# Reading the interface of a minibinder for a DUF507 protein

An arginine projects from a helix of the target, a bacterial DUF507 family protein, offering both a charged tip to pair with and a long stem to pack against. Beside it lie hydrophobic helical surfaces and an exposed strand edge.

Target sequence: MRLREEQIRRLAEKVCSDLMAEALIVPKQGRNAVVEGIAGAIIQDIRREQALEKDAERMLDDTIAAMGRGAADIDRRRMLRMIKEKLAKDRKIVL

Starting minibinder, 94 residues: SKKIKKLVKKAKKAMKKLFKKLFGPDAKPDPKKYGVVVVKLDGINVVVFAMADPVVGPSLVAVLRDKDDPKPKRAIPSPLPNLVEVKLPAKSLQ

Co-folded model of the target and the binder:
């Protein structure tokens, strides 16, 4: 992911500020709690995507290993994409 | 601006598709009852929808888009129970 933790916090601050400036939200437990909630959601989403990618690579490797060395002409990129799409659907993650 | 209006329109389509996928068929927000802002940071465009859903509760749905890619990259739901009250513009209620 291109976003660092510091960029994620700055983004969360800006989202909160812009929503308040447009009068779309009113914090109930202070502005900082909202910022932390937004930042946490973004961080969690990035971690879920990274975990999905890692699991997809592992499942691909396991699948190819089960096919033996004769699987050298398998389109790895296409298989990885199919696995990622299945995992994203199962985990309700948008890729 | 014209570029921003196009961005919001595409993000609204993505938000509608993702909302049903992420919150299930029992989550029934009126997609016409939301506030929207566009946030730009470090080349990332974020369209944020603020919603008061009766099943999910107050939530933000952020749709991230790379400046160079015309398609939304991801949508990040942020349910924020007890942290915010979502106020809808009077115009969007009609």

Every structure and binding outcome here is computed, and none has been measured. Each variant changes binder residues in the current lead, which is initially the starting design.

## 1. Leu22Val, Val46Arg and Lys87Val

Leu22 grazes target Lys92, Val46 rests on target Leu11, and Lys87 pairs backbones with target Leu24 while touching Val26. The variant ranks far lower and has no reliable placement on the target. Burying arginine against a leucine may be costly, though its effect is not isolated.

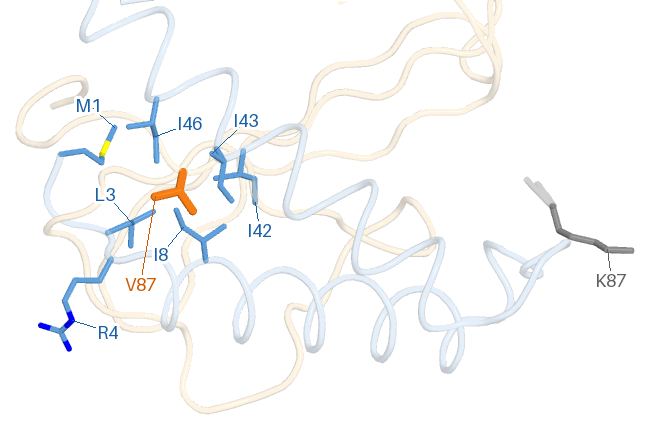
Lys87Val, overlaid on the earlier design's pose near target Met1, Leu3 and Ile46, with the old side chain gray, the new orange and target residues blue. Throughout, dashed lines are the polar contacts of just the one model drawn; the text follows the consensus of the predictions, so the two can differ.

## 2. Val37Leu and Leu41Asp

On the binder's first strand, Val37 contacts target Asp18, Leu19 and Glu22, while Leu41 covers target Arg10 and Leu11. The calculation disfavors the pair and leaves the complex uncertain. Aspartate could complement the arginine, but probably sacrifices hydrophobic packing.

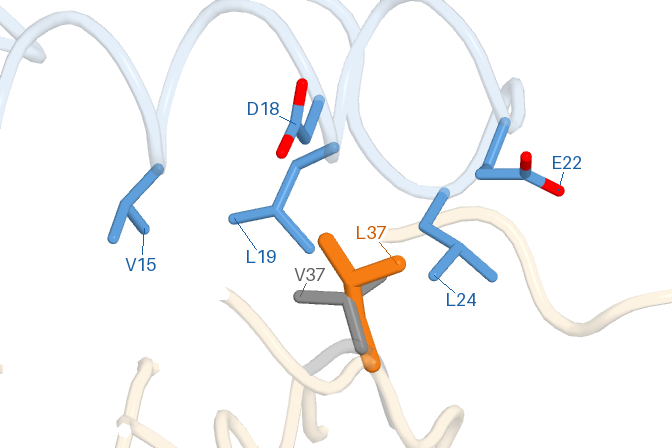
Val37Leu beside target Asp18, Leu19 and Glu22.

## 3. Lys40Trp

Lys40, on the same strand, only brushes target Lys14. Tryptophan makes a much poorer predicted binder, with no dependable pose. So faint a contact does not explain the loss.

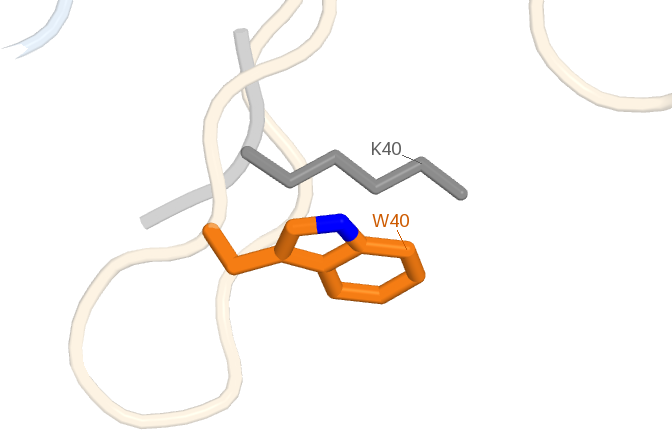
Lys40Trp, with no target residue near enough to draw.

## 4. Leu41Ile

Leu41, lying against target Arg10 and Leu11, becomes its isomer. The variant ranks lower and is not confidently placed. Hydrophobicity is preserved, so branching nearer the backbone probably fits less well.

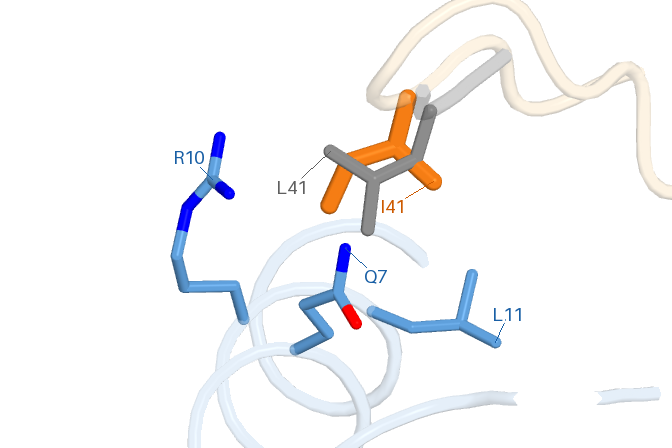
Leu41Ile beside target Gln7, Arg10 and Leu11.

## 5. Leu41Ala

The leucine covering target Arg10 and Leu11 now shrinks to alanine. By the model, binding is less likely, and the pose is unresolved. A methyl group presumably cannot span this patch.

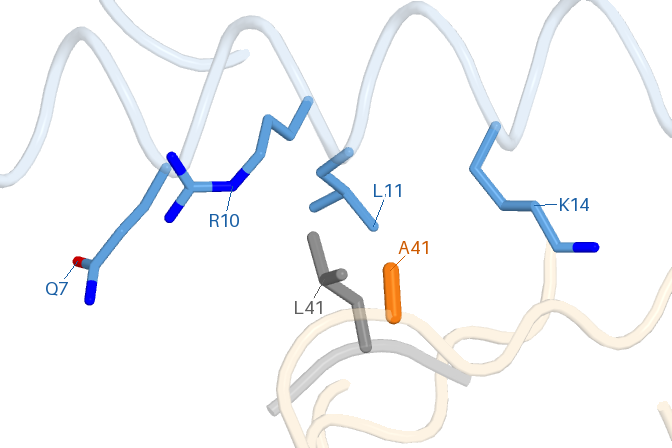
Leu41Ala near target Arg10, Leu11 and Lys14.

## 6. Val37Tyr, Leu60Val and Glu85Phe

Val37 and Leu60 flank target Leu19, with Leu60 also reaching target Ile38, and Glu85 pairs backbones with target Val26. This combination is strongly disfavored, yielding no credible complex. Crowding one side of the target leucine while uncovering the other may contribute.

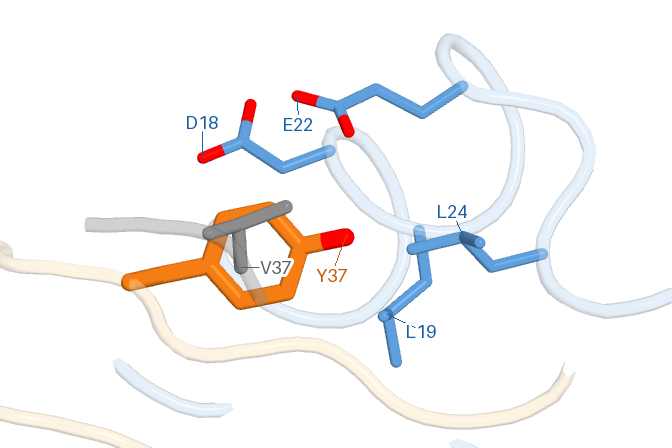
Val37Tyr beside target Asp18, Leu19 and Glu22.

## 7. Ala50Ile and Glu85Ile

Ala50, on the second strand, lightly touches target Leu19 and Leu24; Glu85 hydrogen-bonds through its backbone to target Val26. The result is a far poorer predicted binder with an uncertain pose. Isoleucine may crowd position 50, or the glutamate side chain may matter in ways its contacts do not show.

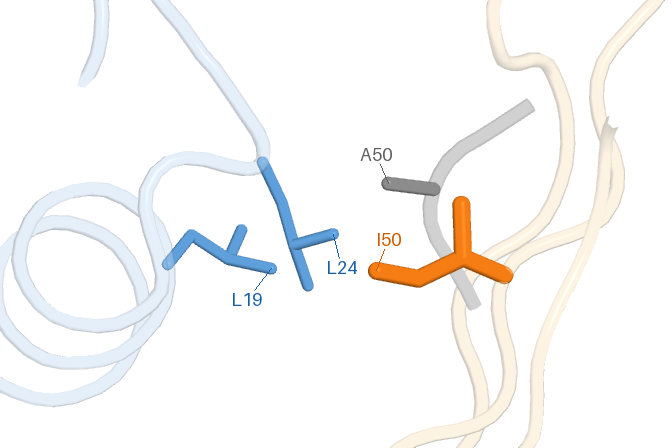
Ala50Ile, overlaid on the earlier design's pose near target Leu19 and Leu24.

## 8. Asp66Arg

Asp66 sits in a binder loop without steady target contact. Reversing its charge lowers the ranking and leaves no reliable pose. The starting contacts offer no explanation.

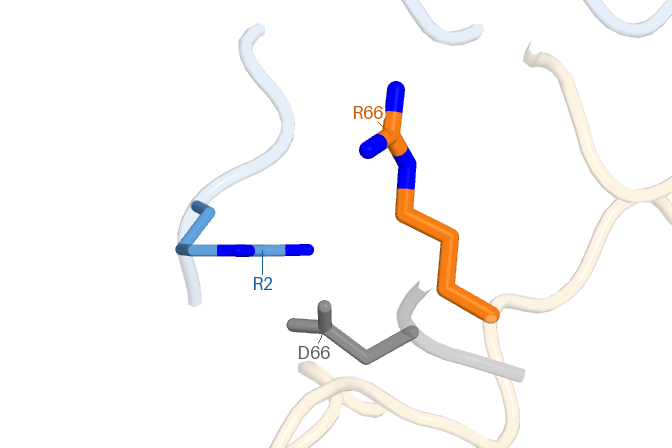
Asp66Arg, overlaid on the earlier design's pose near target Arg2.

## 9. Arg74Tyr, Leu83Tyr and Glu85Gly

Arg74 forms salt bridges with target Asp45 and Glu49, while Leu83 and Glu85 pair with the target backbone at Lys28 and Val26. The model finds binding much less likely and cannot settle the complex. Lost charge pairing and a strand loosened by glycine are both plausible causes.

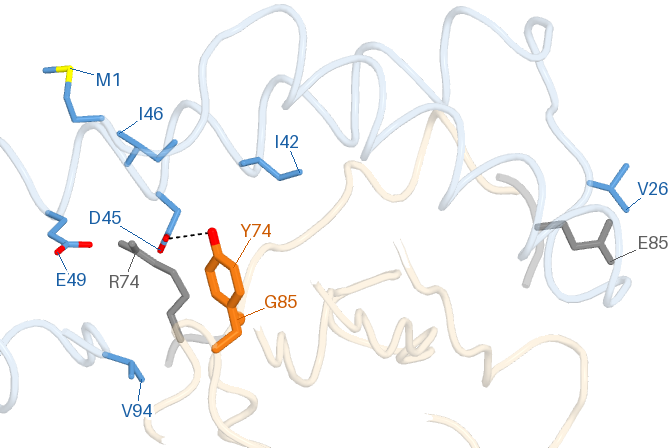
Arg74Tyr and Glu85Gly with target Val26, Asp45 and Glu49.

## 10. Arg65Phe

Arg65, on the third strand, has no persistent target partner. This variant ranks far higher and becomes the current lead.

Phe65 itself only skims target Met1. Elsewhere, binder Asp66 now meets target Met1, binder Ile44 reaches target Leu3, and binder Lys21 hydrogen-bonds to the backbone of target Ile93. The benefit may therefore be indirect: phenylalanine suits a strand and could steady the sheet facing the target's amino terminus.

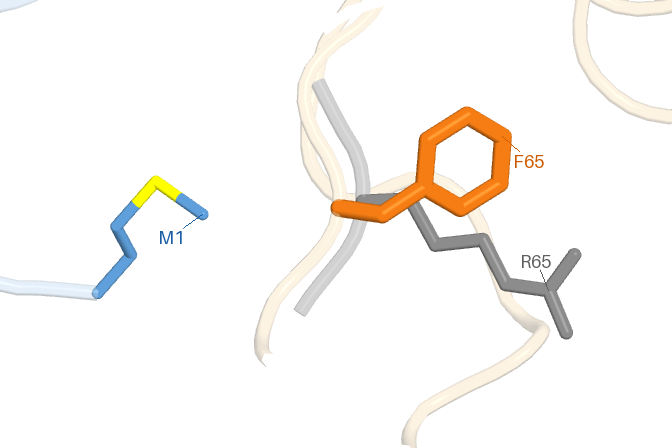
Arg65Phe near target Met1.

## 11. Val37Ile and Leu41Phe

In the current lead, Val37 touches target Leu19 and Glu22, and Leu41 touches target Arg10 and Leu11. The pair gives a better predicted binder, and both changes are carried forward.

Ile37 adds target Asp18 and Phe41 adds target Gln7, although binder Ile44 leaves target Leu3. The larger hydrophobic side chains appear to cover more of the helix, but neither can be credited alone.

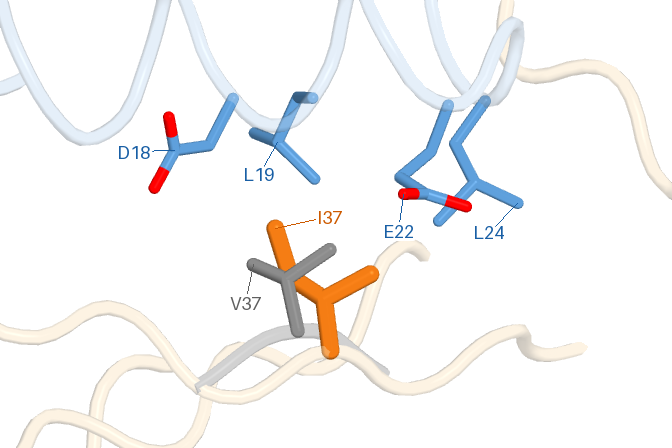
Val37Ile beside target Asp18, Leu19 and Glu22.

## 12. Phe41Tyr, Ala50Trp and Ser78Trp

Phe41 covers target Gln7, Arg10 and Leu11. Ala50 just reaches target Leu19, and Ser78 grazes target Ile38 and Ala41. The calculation strongly disfavors the variant.

Tyr41 trades target Gln7 for Lys14, Trp50 meets target Leu24, and Trp78 presses on target Val15, Ile38, Ala41 and Ile42. Meanwhile, binder Ile37 and Leu60 lose target Leu19, and binder Val48 loses target Val15. The bulky rings probably prop apart the existing hydrophobic core.

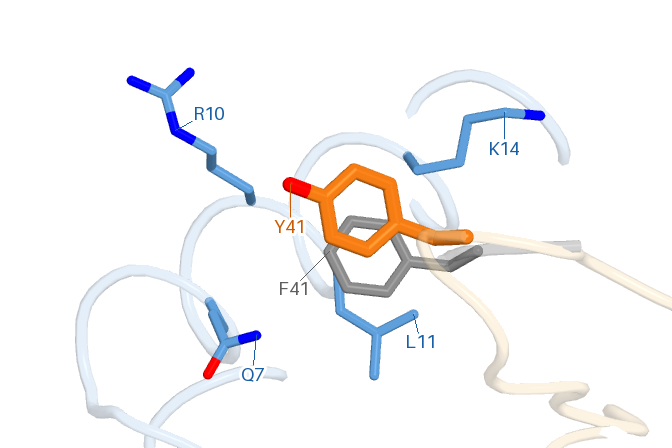
Phe41Tyr beside target Arg10, Leu11 and Lys14.

## 13. Lys17Met and Lys87Asn

Lys17, on the binder's helix, brushes target Val94; Lys87 bonds to target Leu24 and leans on Val26. The ranking is essentially unchanged, so the current lead stays. Met17 remains peripheral, and Asn87 keeps the backbone bond without the packing, suggesting that the backbone matters more here.

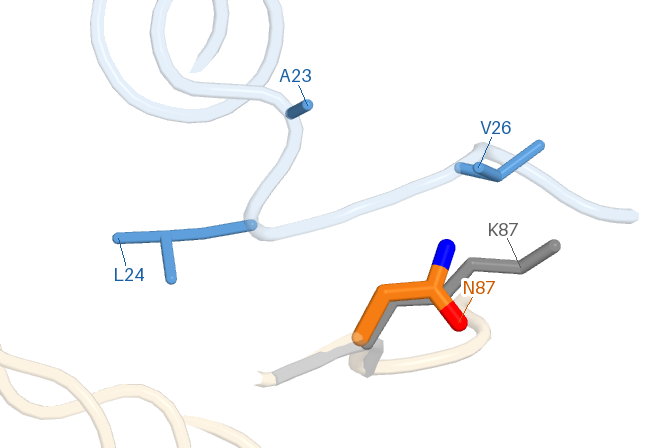
Lys87Asn near target Ala23, Leu24 and Val26.

## 14. Ala62Leu, Pro77Leu and Val84Ile

Among these strand residues, Ala62 has no stable target contact, Pro77 skims target Ala41, and Val84 rests on target Val34. The calculation favors the variant, which becomes the current lead.

Leu62 reaches target Val15, Ile84 adds target Ile25, and Leu77 stays marginal. Fuller hydrophobic packing may explain the gain, as may removing proline from a strand; these effects are not separated.

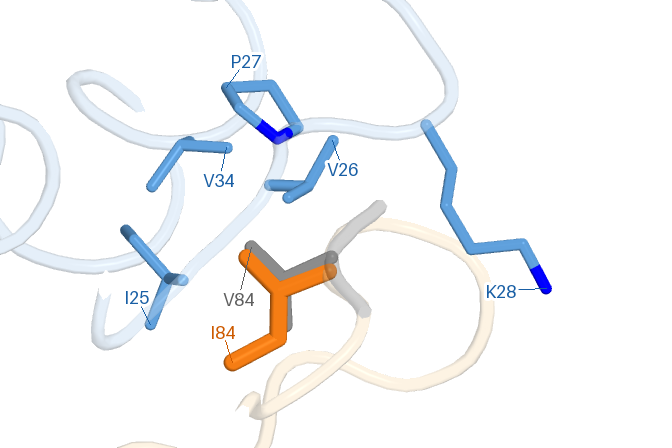
Val84Ile beside target Ile25 and Val34.

## 15. Ile44Leu, Leu64Val and Lys87Tyr

Ile44 and Leu64 touch target Met1, and Lys87 lies along target Leu24 and Val26. Predicted binding is comparable, and the changes are not kept. Leu44 shifts to target Leu3, Val64 retains its partner, and Tyr87 preserves the backbone bond. Binder Asp42 loses its salt bridge to target Arg10, which may thus be dispensable.

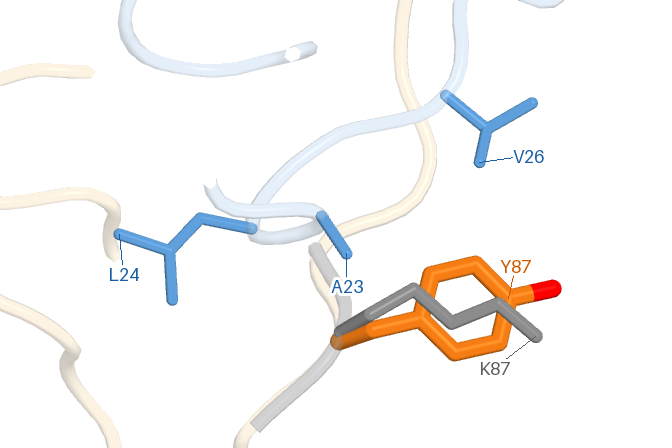
Lys87Tyr near target Ala23, Leu24 and Val26.

## 16. Phe41Leu and Ser78Ile

Phe41 spans target Gln7, Arg10 and Leu11, while Ser78 lightly contacts target Gly37, Ile38 and Ala41. The variant ranks about level with the current lead, which stays. Leu41 gives up target Gln7, and Ile78 settles against target Ile38 and Ala41. The changes may offset each other, or each may matter little.

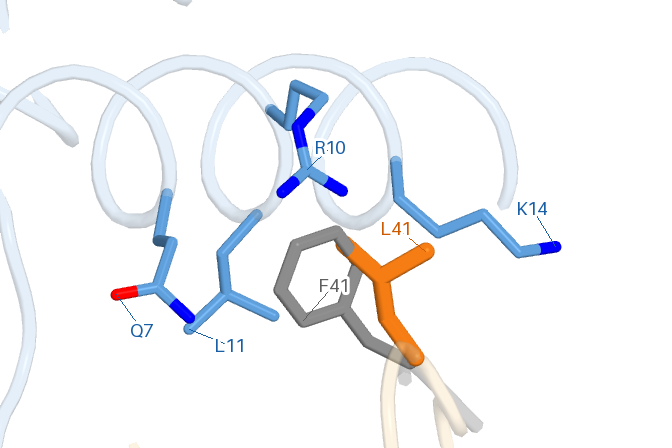
Phe41Leu beside target Gln7, Arg10 and Leu11.

## 17. Lys21Met and Leu80Gln

Lys21 lies against the target's tail, Lys92 to Val94, and loop residue Leu80 covers target Gly37. The calculation shows no real preference, so neither change is kept. Met21 retains target Lys92 and Val94, while Gln80 moves to target Val34. Both positions seem able to accommodate another flexible side chain.

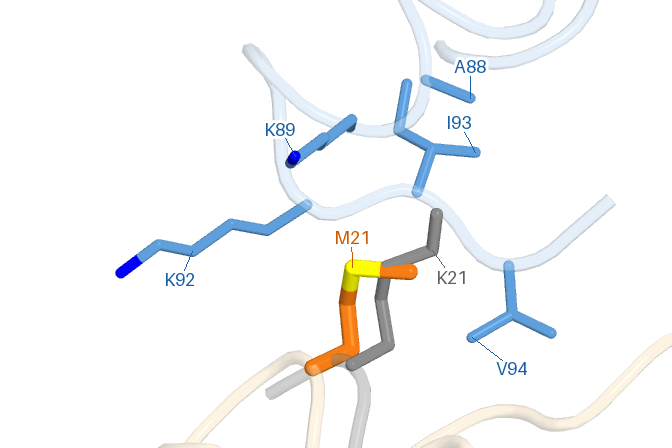
Lys21Met near target Lys92, Ile93 and Val94.

## 18. Ala50Gly, Ile84Gly and Lys87Arg

Ala50 grazes target Leu19, Leu24 and Ile25; Ile84 contacts target Ile25 and Val34; Lys87 meets target Leu24 and Val26. By the model, binding is about equally likely, and the current lead stands.

Arg87 preserves the lysine's contacts, while the glycines make little or none. Binder Leu80 moves onto target Ile25, perhaps compensating for the missing isoleucine.

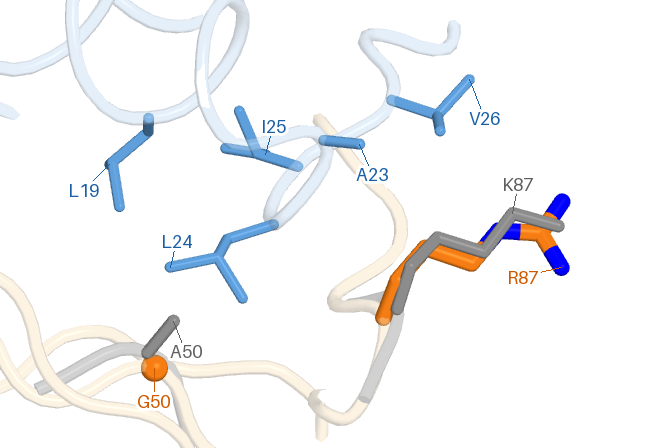
Lys87Arg and Ala50Gly with target Leu19, Leu24 and Val26.

## 19. Leu83Ile and Lys87Thr

These loop residues pair backbones with target Lys28 and Leu24, respectively, and Leu83 also touches target Gln29 and Ala33. The ranking hardly moves, and the changes are set aside. Ile83 contacts target Ala33 and Val34, and Thr87 hydrogen-bonds to the backbone of target Ala23 and Leu24. The original backbone pairing survives, which probably explains the tolerance.

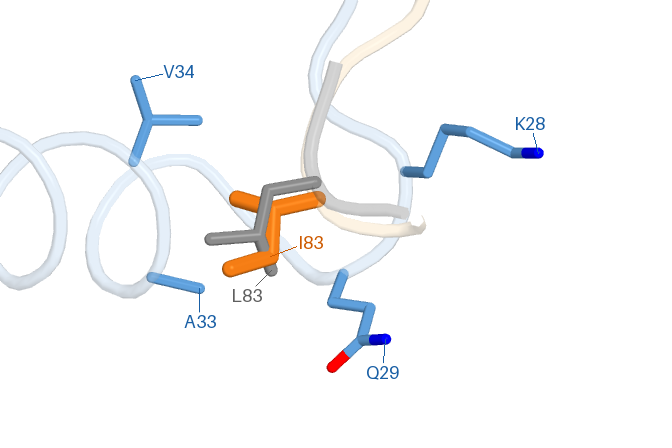
Leu83Ile near target Lys28, Gln29, Ala33 and Val34.

## What this target wants from a binder

The best design is variant 14, a far better predicted binder than the start. It carries Val37Ile, Leu41Phe, Ala62Leu, Arg65Phe, Pro77Leu and Val84Ile.

Its sequence: SKKIKKLVKKAKKAMKKLFKKLFGPDAKPDPKKYGVIVVKFDGINVVVFAMADPVVGPSLVLVLFDKDDPKPKRAILSPLPNLIEVKLPAKSLQ

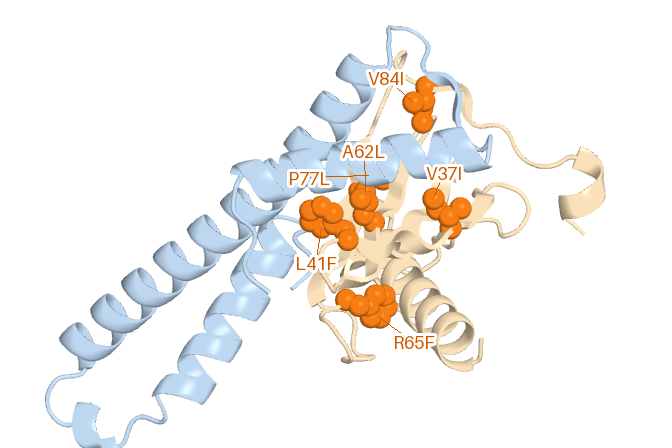
The whole final complex, with the target pale blue, the binder pale orange and side chains differing from the start as orange spheres.

The predictions favor a sheet of medium-sized hydrophobic side chains: binder Ile37, Val39, Val46, Val48, Leu60 and Leu62 over target Leu11, Val15, Leu19 and Ile38, with binder Ile76 on target Ala41 and Ile42. At binder position 41, beside target Arg10, they favor phenylalanine or leucine over isoleucine or alanine. Binder Phe65 gives the only gain traceable to a single change, despite little direct contact.

Around this core, the favored designs keep binder Arg74 opposite target Asp45 and Glu49, and pair the backbone of binder positions 83, 85 and 87 with the target's strand edge. Position 87 accepts varied side chains, whereas every variant replacing Glu85 ranks far lower, always alongside other changes.

The predictions argue against Lys40Trp and Asp66Arg. More tentatively, because the evidence comes from combined changes, they disfavor charged residues against target Leu11 and large aromatic rings at binder positions 37, 50 and 78, where added bulk may cost the packing already in place.